A binder at this site had to satisfy two kinds of chemistry at once: nonpolar side chains that favor burial, and charged groups and exposed backbone that need water or a polar partner. The surface, made of helices, strands and loops, belonged to the UPF0235 protein Dalk_4809 from Desulfobacterales, possibly one domain of it. The binder was a nanobody. All structures and binding outcomes here were estimated by computation, and none was measured.

Target sequence: MMPGLVAEKDGGLVFPIKVLPRSSVNAVVGLQDGALKIKLKAPPVGGAANKMCIQFLAKTLKLPKSSIKILSGETGRSKQIMVRPREEGSKKELARLRKIIEELAV

Starting nanobody, the initial lead: QVQLVESGGGLVQAGGSLRLSCAASGIPVRYMEVAWYRQDPGKQRALVARIEFPGSTEYDDSVKGRFTISRDNAKNTVHLQMNSLKPEDTAVYYCNAIPIGDEEQYWGQGTQVTVSS

Predicted complex (target, then binder):
Amino acid sequence: MMPGLVAEKDGGLVFPIKVLPRSSVNAVVGLQDGALKIKLKAPPVGGAANKMCIQFLAKTLKLPKSSIKILSGETGRSKQIMVRPREEGSKKELARLRKIIEELAV
Amino acid sequence: QVQLVESGGGLVQAGGSLRLSCAASGIPVRYMEVAWYRQDPGKQRALVARIEFPGSTEYDDSVKGRFTISRDNAKNTVHLQMNSLKPEDTAVYYCNAIPIGDEEQYWGQGTQVTVSS
């Protein structure tokens, strides 16, 4: 599969997600409309879901939380996520991150 | 709710084969690290085989070359093919799963494998 899920921007990778809060698990559960569908336990209030989303993505991509940013959709289920390599300019780290995100999208 | 149900255990003669299955519900097995553990009476569970996301595998030395772990994403099931079985393979086998991005573990109830001489 070759979806246009992941775009490179400003030395990082950008990809869309859809969040299902108030779930019984934290997990990737597939794709929906070209976005990575993610269940999260947190309720959709007080920024709890956004915090858990960043924690979940950090563990999944083996990045520090500071390397992950919600670019848009902070108040909605559909979000644009940016991730950056810990070492600025690292093409090896960028390729690793791209491979993981693309494998999630298969 | 994530649930794991093991099947395929039973009694088999040495040199025979069994195929264990771990059927998952709630989350696609594609997005899980799944492992088989064995437990002998009075002992802690020991790793037998693991399949990680996206697909790399790890085996205990005692089963390498004889056992194969695999995913069937269409059936949401992970298998352990057990060939050239020996009496020392006799144990209760448990399926264990960890969704990627989380540390919460899920366990099945176990399936008995008995290998007779």

Residues were numbered sequentially along each chain, not by an antibody scheme. Every swap was in the nanobody, and each variant was built on the current lead and compared with it.

The first variant changed tyrosine 31 to lysine in CDR1. The tyrosine had rested on target Val28, Val29, Gly30 and Leu104 and hydrogen-bonded to the Leu104 backbone. The result was a large predicted loss. No reliable pose emerged, probably because a charge suited this nonpolar patch poorly.

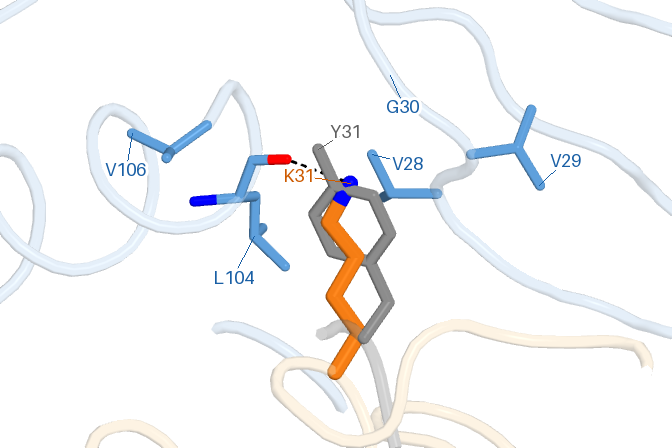
Tyrosine 31 to lysine beside target Val28, Val29, Gly30 and Leu104, with the old side chain gray, the new one orange and target residues blue. Dashes in these pictures mark polar contacts in a single prediction; a bond that most other predictions lack is treated as absent in the text.

Variant 2 combined tyrosine 31 to arginine, proline 54 to leucine and tyrosine 106 to arginine. Tyr31 had covered that same patch, Pro54 in CDR2 had leaned on target Glu103, and Tyr106 in CDR3 had grazed target Val25. The modelled interaction got much weaker. The nanobody shifted: Arg31 bonded to the backbone of target Glu103 and Val106, Leu54 met target Arg96, Lys99 and Ile100, and Arg106 found no lasting partner. CDR1 lost contacts with target Ala27 and Val29, which the new packing apparently could not replace.

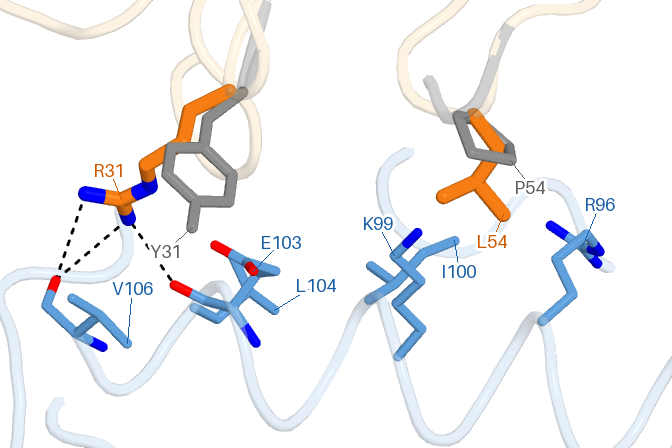
Tyrosine 31 to arginine and proline 54 to leucine near target Arg96, Lys99, Ile100, Glu103 and Val106, with the old binder laid onto the new pose.

Next came proline 99 to lysine, at a CDR3 position that had only brushed target Asn26 and Ala27. This was computed to be very unfavorable, and the complex could not be placed with confidence. Such light contacts did not explain the loss, but the proline may have held the loop in shape.

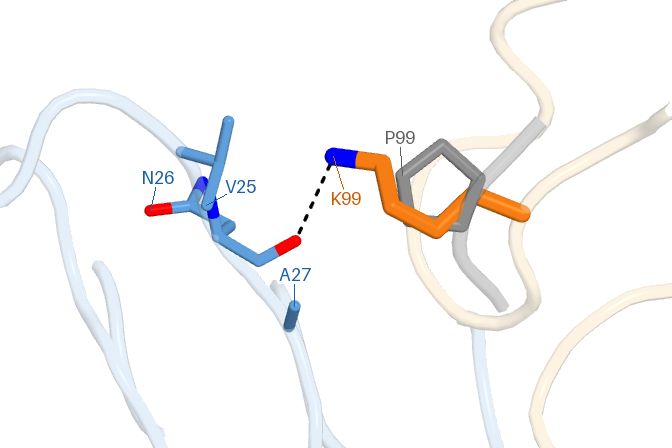
Proline 99 to lysine beside target Val25, Asn26 and Ala27.

Variant 4 joined arginine 30 to tyrosine, proline 54 to arginine and aspartate 102 to tryptophan. Arg30 in CDR1 had formed a salt bridge with target Glu103, bonded to the Glu103 and Val106 backbone and lain against Val106. Pro54 had also touched that glutamate, while Asp102 in CDR3 had skimmed target Asn26. A large predicted loss followed, with no dependable pose. Removing the arginine's polar network was one plausible cause, and added bulk was another.

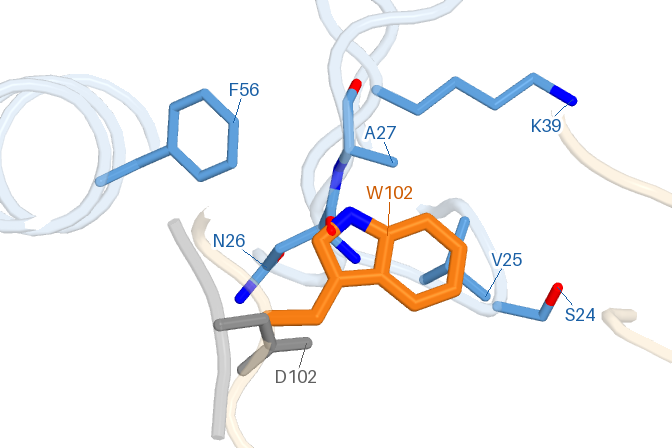
Aspartate 102 to tryptophan near target Val25, Asn26 and Phe56, with the variant laid onto the earlier design's pose.

Variant 5 carried isoleucine 27 to threonine, aspartate 102 to threonine and glutamate 103 to alanine. Ile27 in CDR1 had sat against target Val25 and Ala27, Asp102 near target Asn26, and the nanobody's Glu103 in a salt bridge with target Lys59. Predicted binding was essentially unchanged, so the lead stayed. Thr27 and Ala103 kept only faint contacts, while Thr102 settled against target Asn26 and Phe56, perhaps offsetting them.

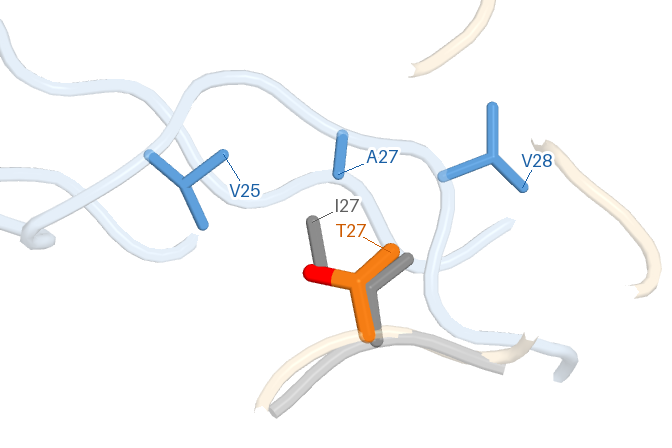
Isoleucine 27 to threonine beside target Val25, Ala27 and Val28.

In variant 6 the swaps were arginine 30 to lysine, phenylalanine 53 to tyrosine and glycine 101 to methionine. Arg30 had held the target's tail, Phe53 in CDR2 had covered target Glu103 and Leu104, and Gly101 in CDR3 had lain lightly against target Phe56, Lys59 and Thr60. The modelled interaction weakened sharply and gave no trustworthy pose. Methionine may have crowded the helix, or lysine may have lacked arginine's several hydrogen-bonding arms.

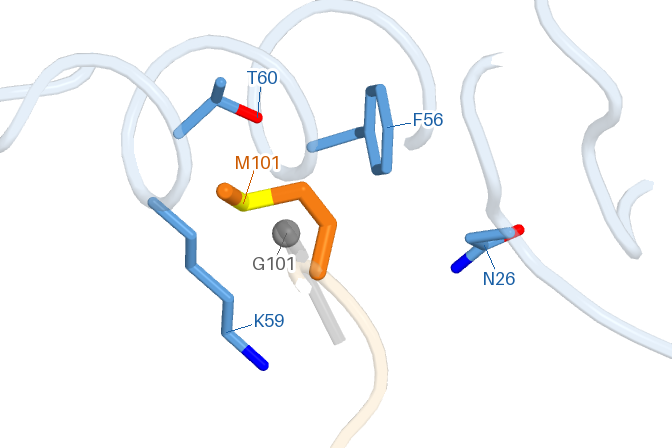
Glycine 101 to methionine facing target Phe56, Lys59 and Thr60.

Variant 7 brought together glycine 26 to proline, proline 99 to leucine and glycine 101 to histidine. All three had made marginal contacts, with target Lys39, the Asn26 region and the Phe56 helix respectively. The set was computed to be strongly unfavorable, leaving the pose unresolved. Since each swap altered backbone freedom, distorted loops were a reasonable suspicion.

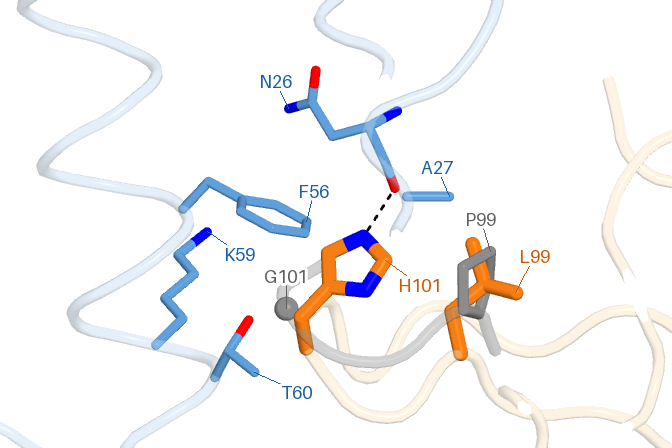
Glycine 101 to histidine and proline 99 to leucine near target Asn26, Ala27, Phe56, Lys59 and Thr60.

Aspartate 102 to histidine was then tried alone, replacing the light touch on target Asn26. It was computed to be about neutral and was not kept. His102 bonded to the Asn26 backbone and the nanobody's Ile100 reached target Thr60, but its Glu104 lost a salt bridge to target Lys41. These changes may have cancelled.

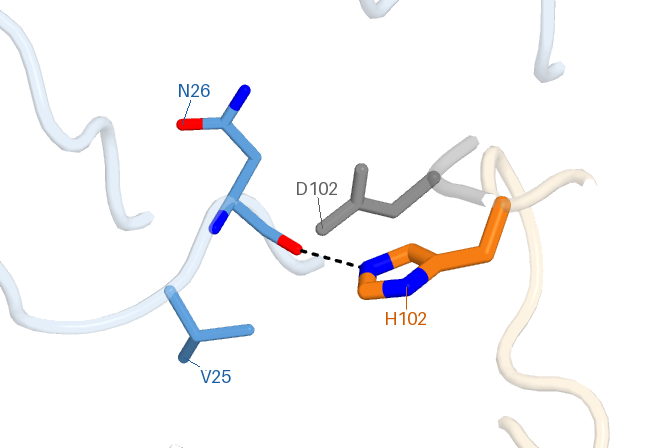
Aspartate 102 to histidine beside target Val25 and Asn26.

Variant 9 comprised glycine 101 to asparagine, aspartate 102 to asparagine and tyrosine 106 to leucine. The old residues had only skirted the target's Phe56 helix, Asn26 and Val25, respectively. The predicted loss was large. Yet Asn101 nestled against target Phe56, Lys59 and Thr60 with new hydrogen bonds, and Asn102 bonded to the target Asn26 backbone, although Leu106 made no steady contact. The contacts did not account for the result.

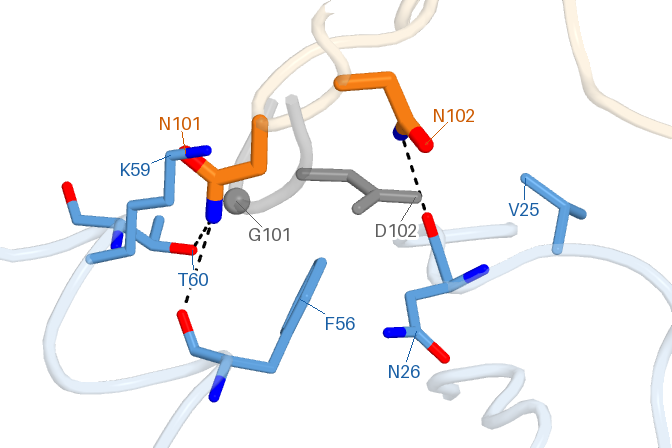
Glycine 101 and aspartate 102, each to asparagine, near target Asn26, Phe56, Lys59 and Thr60.

Variant 10 changed only tyrosine 31 to histidine, on the patch formed by target Val28, Val29, Gly30 and Leu104. The modelled interaction got weaker. His31 bonded to the Val28 and Leu104 backbone but packed only against Leu104. Nearby, Arg30 lost its backbone bond to target Glu103, while Asp102 gained a salt bridge to target Lys41. The added polar contacts seemed a poor trade for nonpolar coverage.

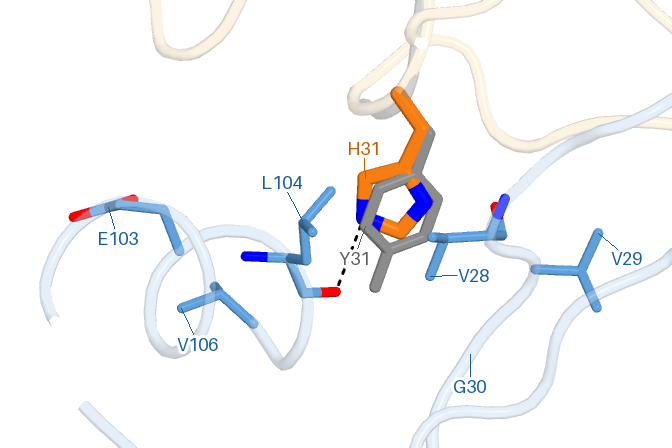
Tyrosine 31 to histidine among target Val28, Val29, Gly30 and Leu104.

Variant 11 took isoleucine 100 to serine, glutamate 103 to leucine and tyrosine 106 to phenylalanine, all in CDR3. The isoleucine had loosely touched target Asn26, Phe56, Thr60 and Leu104, the glutamate had paired with target Lys59, and the tyrosine had grazed target Val25. This was computed to be highly unfavorable, with no credible pose. Putting a polar group by nonpolar residues and a nonpolar one by lysine may have mismatched both spots.

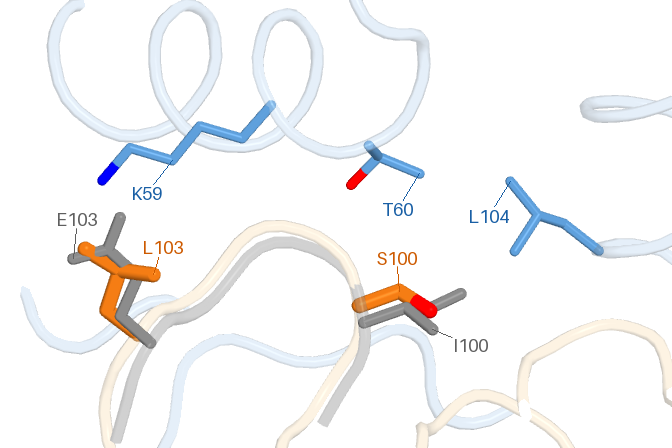
Isoleucine 100 to serine and glutamate 103 to leucine near target Lys59, Thr60 and Leu104.

Variant 12 was the single swap aspartate 102 to serine, again at the fringe of target Asn26. It gave a predicted gain and became the current lead. Ser102 itself only brushed target Asn26 and Lys59, but the nanobody's Ile100 now packed against target Thr60 and Leu104. A small, neutral residue may have let the loop sit closer.

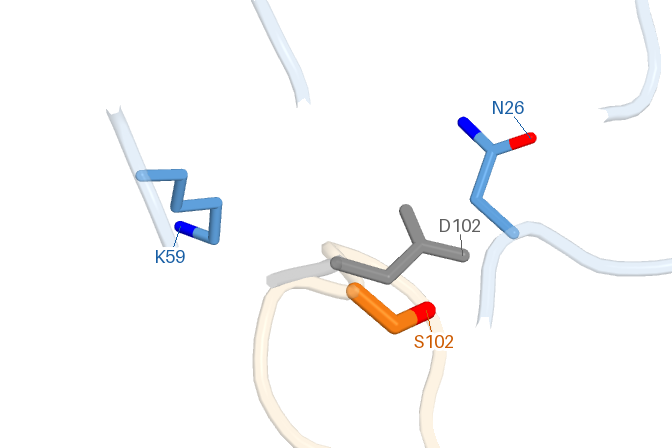
Aspartate 102 to serine beside target Asn26 and Lys59.

On that background, variant 13 added tyrosine 31 to leucine, glutamate 58 to threonine and glutamate 104 to aspartate. Tyr31 had occupied the nonpolar patch, Glu58 in CDR2 had lacked a steady partner, and Glu104 in CDR3 had paired with target Lys41. The modelled interaction got stronger, and all three were carried forward. Leu31 covered target Val28, Val29 and Leu104 without the tyrosine's hydrogen bond, Asp104 kept the salt bridge, and Thr58 stayed clear. Ser102 gained a bond to the target Asn26 backbone as the nanobody's Ile100 loosened. Nonpolar packing appeared sufficient at position 31, though no swap could be credited alone.

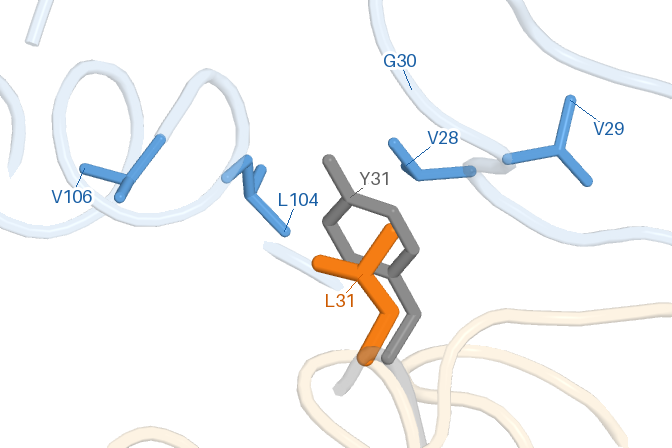
Tyrosine 31 to leucine among target Val28, Val29, Gly30 and Leu104.

Variant 14 introduced glutamate 52 to lysine, isoleucine 100 to valine and glutamate 103 to aspartate. Glu52 in CDR2 had made no lasting contact, the isoleucine had lightly met target Phe56, Thr60 and Leu104, and the nanobody's Glu103 had paired with target Lys59. The combination was computed to be favorable and took over as the current lead. Lys52 remained off the target, Val100 kept the same light touches, and Asp103 preserved the salt bridge. Such similar contacts left the gain unexplained.

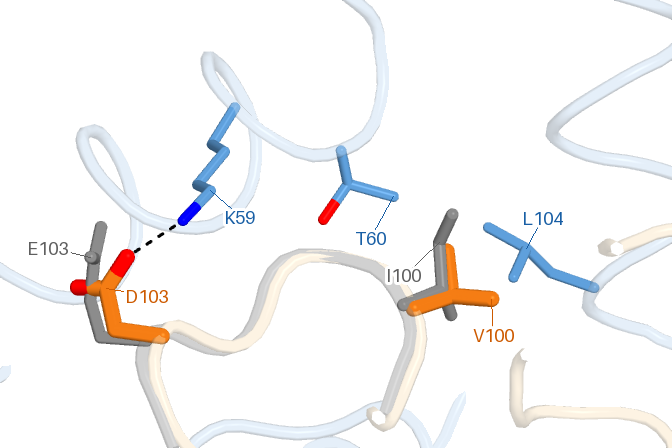
Isoleucine 100 to valine and glutamate 103 to aspartate near target Lys59, Thr60 and Leu104.

Variant 15 tested arginine 30 to histidine, glycine 101 to leucine and serine 102 to asparagine. In this lead, Arg30 had bonded to the backbone of target Leu104 and Val106, Gly101 had skirted the Phe56 helix, and Ser102 had bonded to target Asn26 and Lys59. There was a steep predicted loss, and no pose could be trusted. Histidine may have been too short to reach the tail, or CDR3 too crowded.

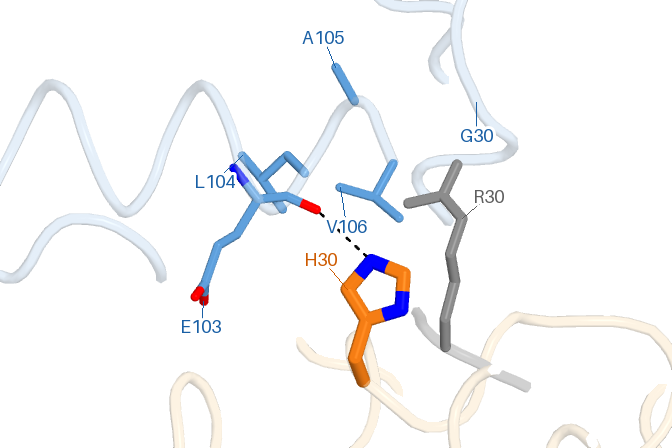
Arginine 30 to histidine near target Glu103, Leu104, Ala105 and Val106.

Variant 16 made the swaps isoleucine 27 to threonine, proline 99 to glycine and aspartate 104 to asparagine. Ile27 had rested on target Val25, Pro99 had brushed target Val25 and Ala27, and Asp104 had paired with target Lys41. The modelled interaction became far weaker. Thr27 and Gly99 lost steady contact, the salt bridge vanished, and Pro28 and Leu31 both left target Val29. Because Thr27 had been tolerated in variant 5, a floppier loop or the missing charge seemed likelier causes.

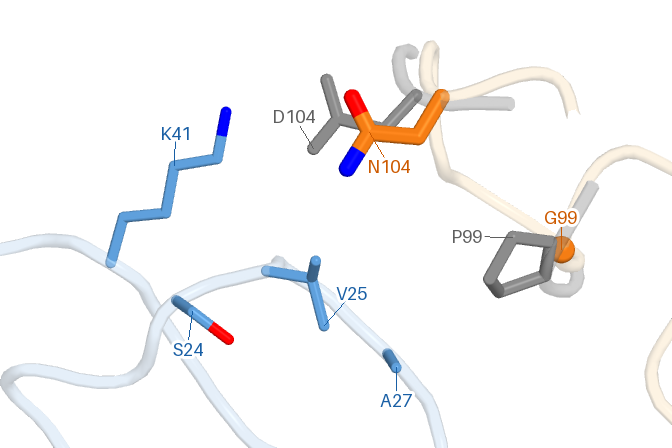
Aspartate 104 to asparagine and proline 99 to glycine near target Val25, Ala27 and Lys41.

The best design was variant 14, a large predicted gain over the start with a confidently modelled interface. It carried Leu31, Lys52, Thr58, Val100, Ser102, Asp103 and Asp104.

Final sequence: QVQLVESGGGLVQAGGSLRLSCAASGIPVRLMEVAWYRQDPGKQRALVARIKFPGSTTYDDSVKGRFTISRDNAKNTVHLQMNSLKPEDTAVYYCNAIPVGSDDQYWGQGTQVTVSS

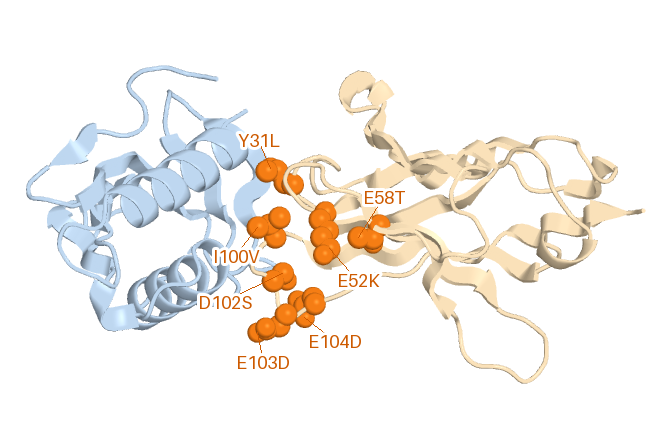
The final complex, with the target pale blue, the binder pale orange and side chains that differ from the start as orange spheres.

Overall, the predictions favored nonpolar cover for the target's Val25, Val28, Val29 and Leu104, supplied by nanobody Ile27, Pro28, Leu31 and Phe53, with Pro54 against target Glu103. Position 31 accepted tyrosine or leucine but fared worse with histidine, lysine or arginine. Arg30 bonded to the backbone of the target's tail, and every variant replacing it lost heavily, though always alongside other swaps. In CDR3, the predictions favored a small, neutral serine at 102 and acidic residues at 103 and 104 facing target Lys59 and Lys41, although the Lys59 pair was dispensable in one combination. They argued against replacing Pro99 and, from combined swaps only, against adding a side chain at Gly101, even one that made new hydrogen bonds.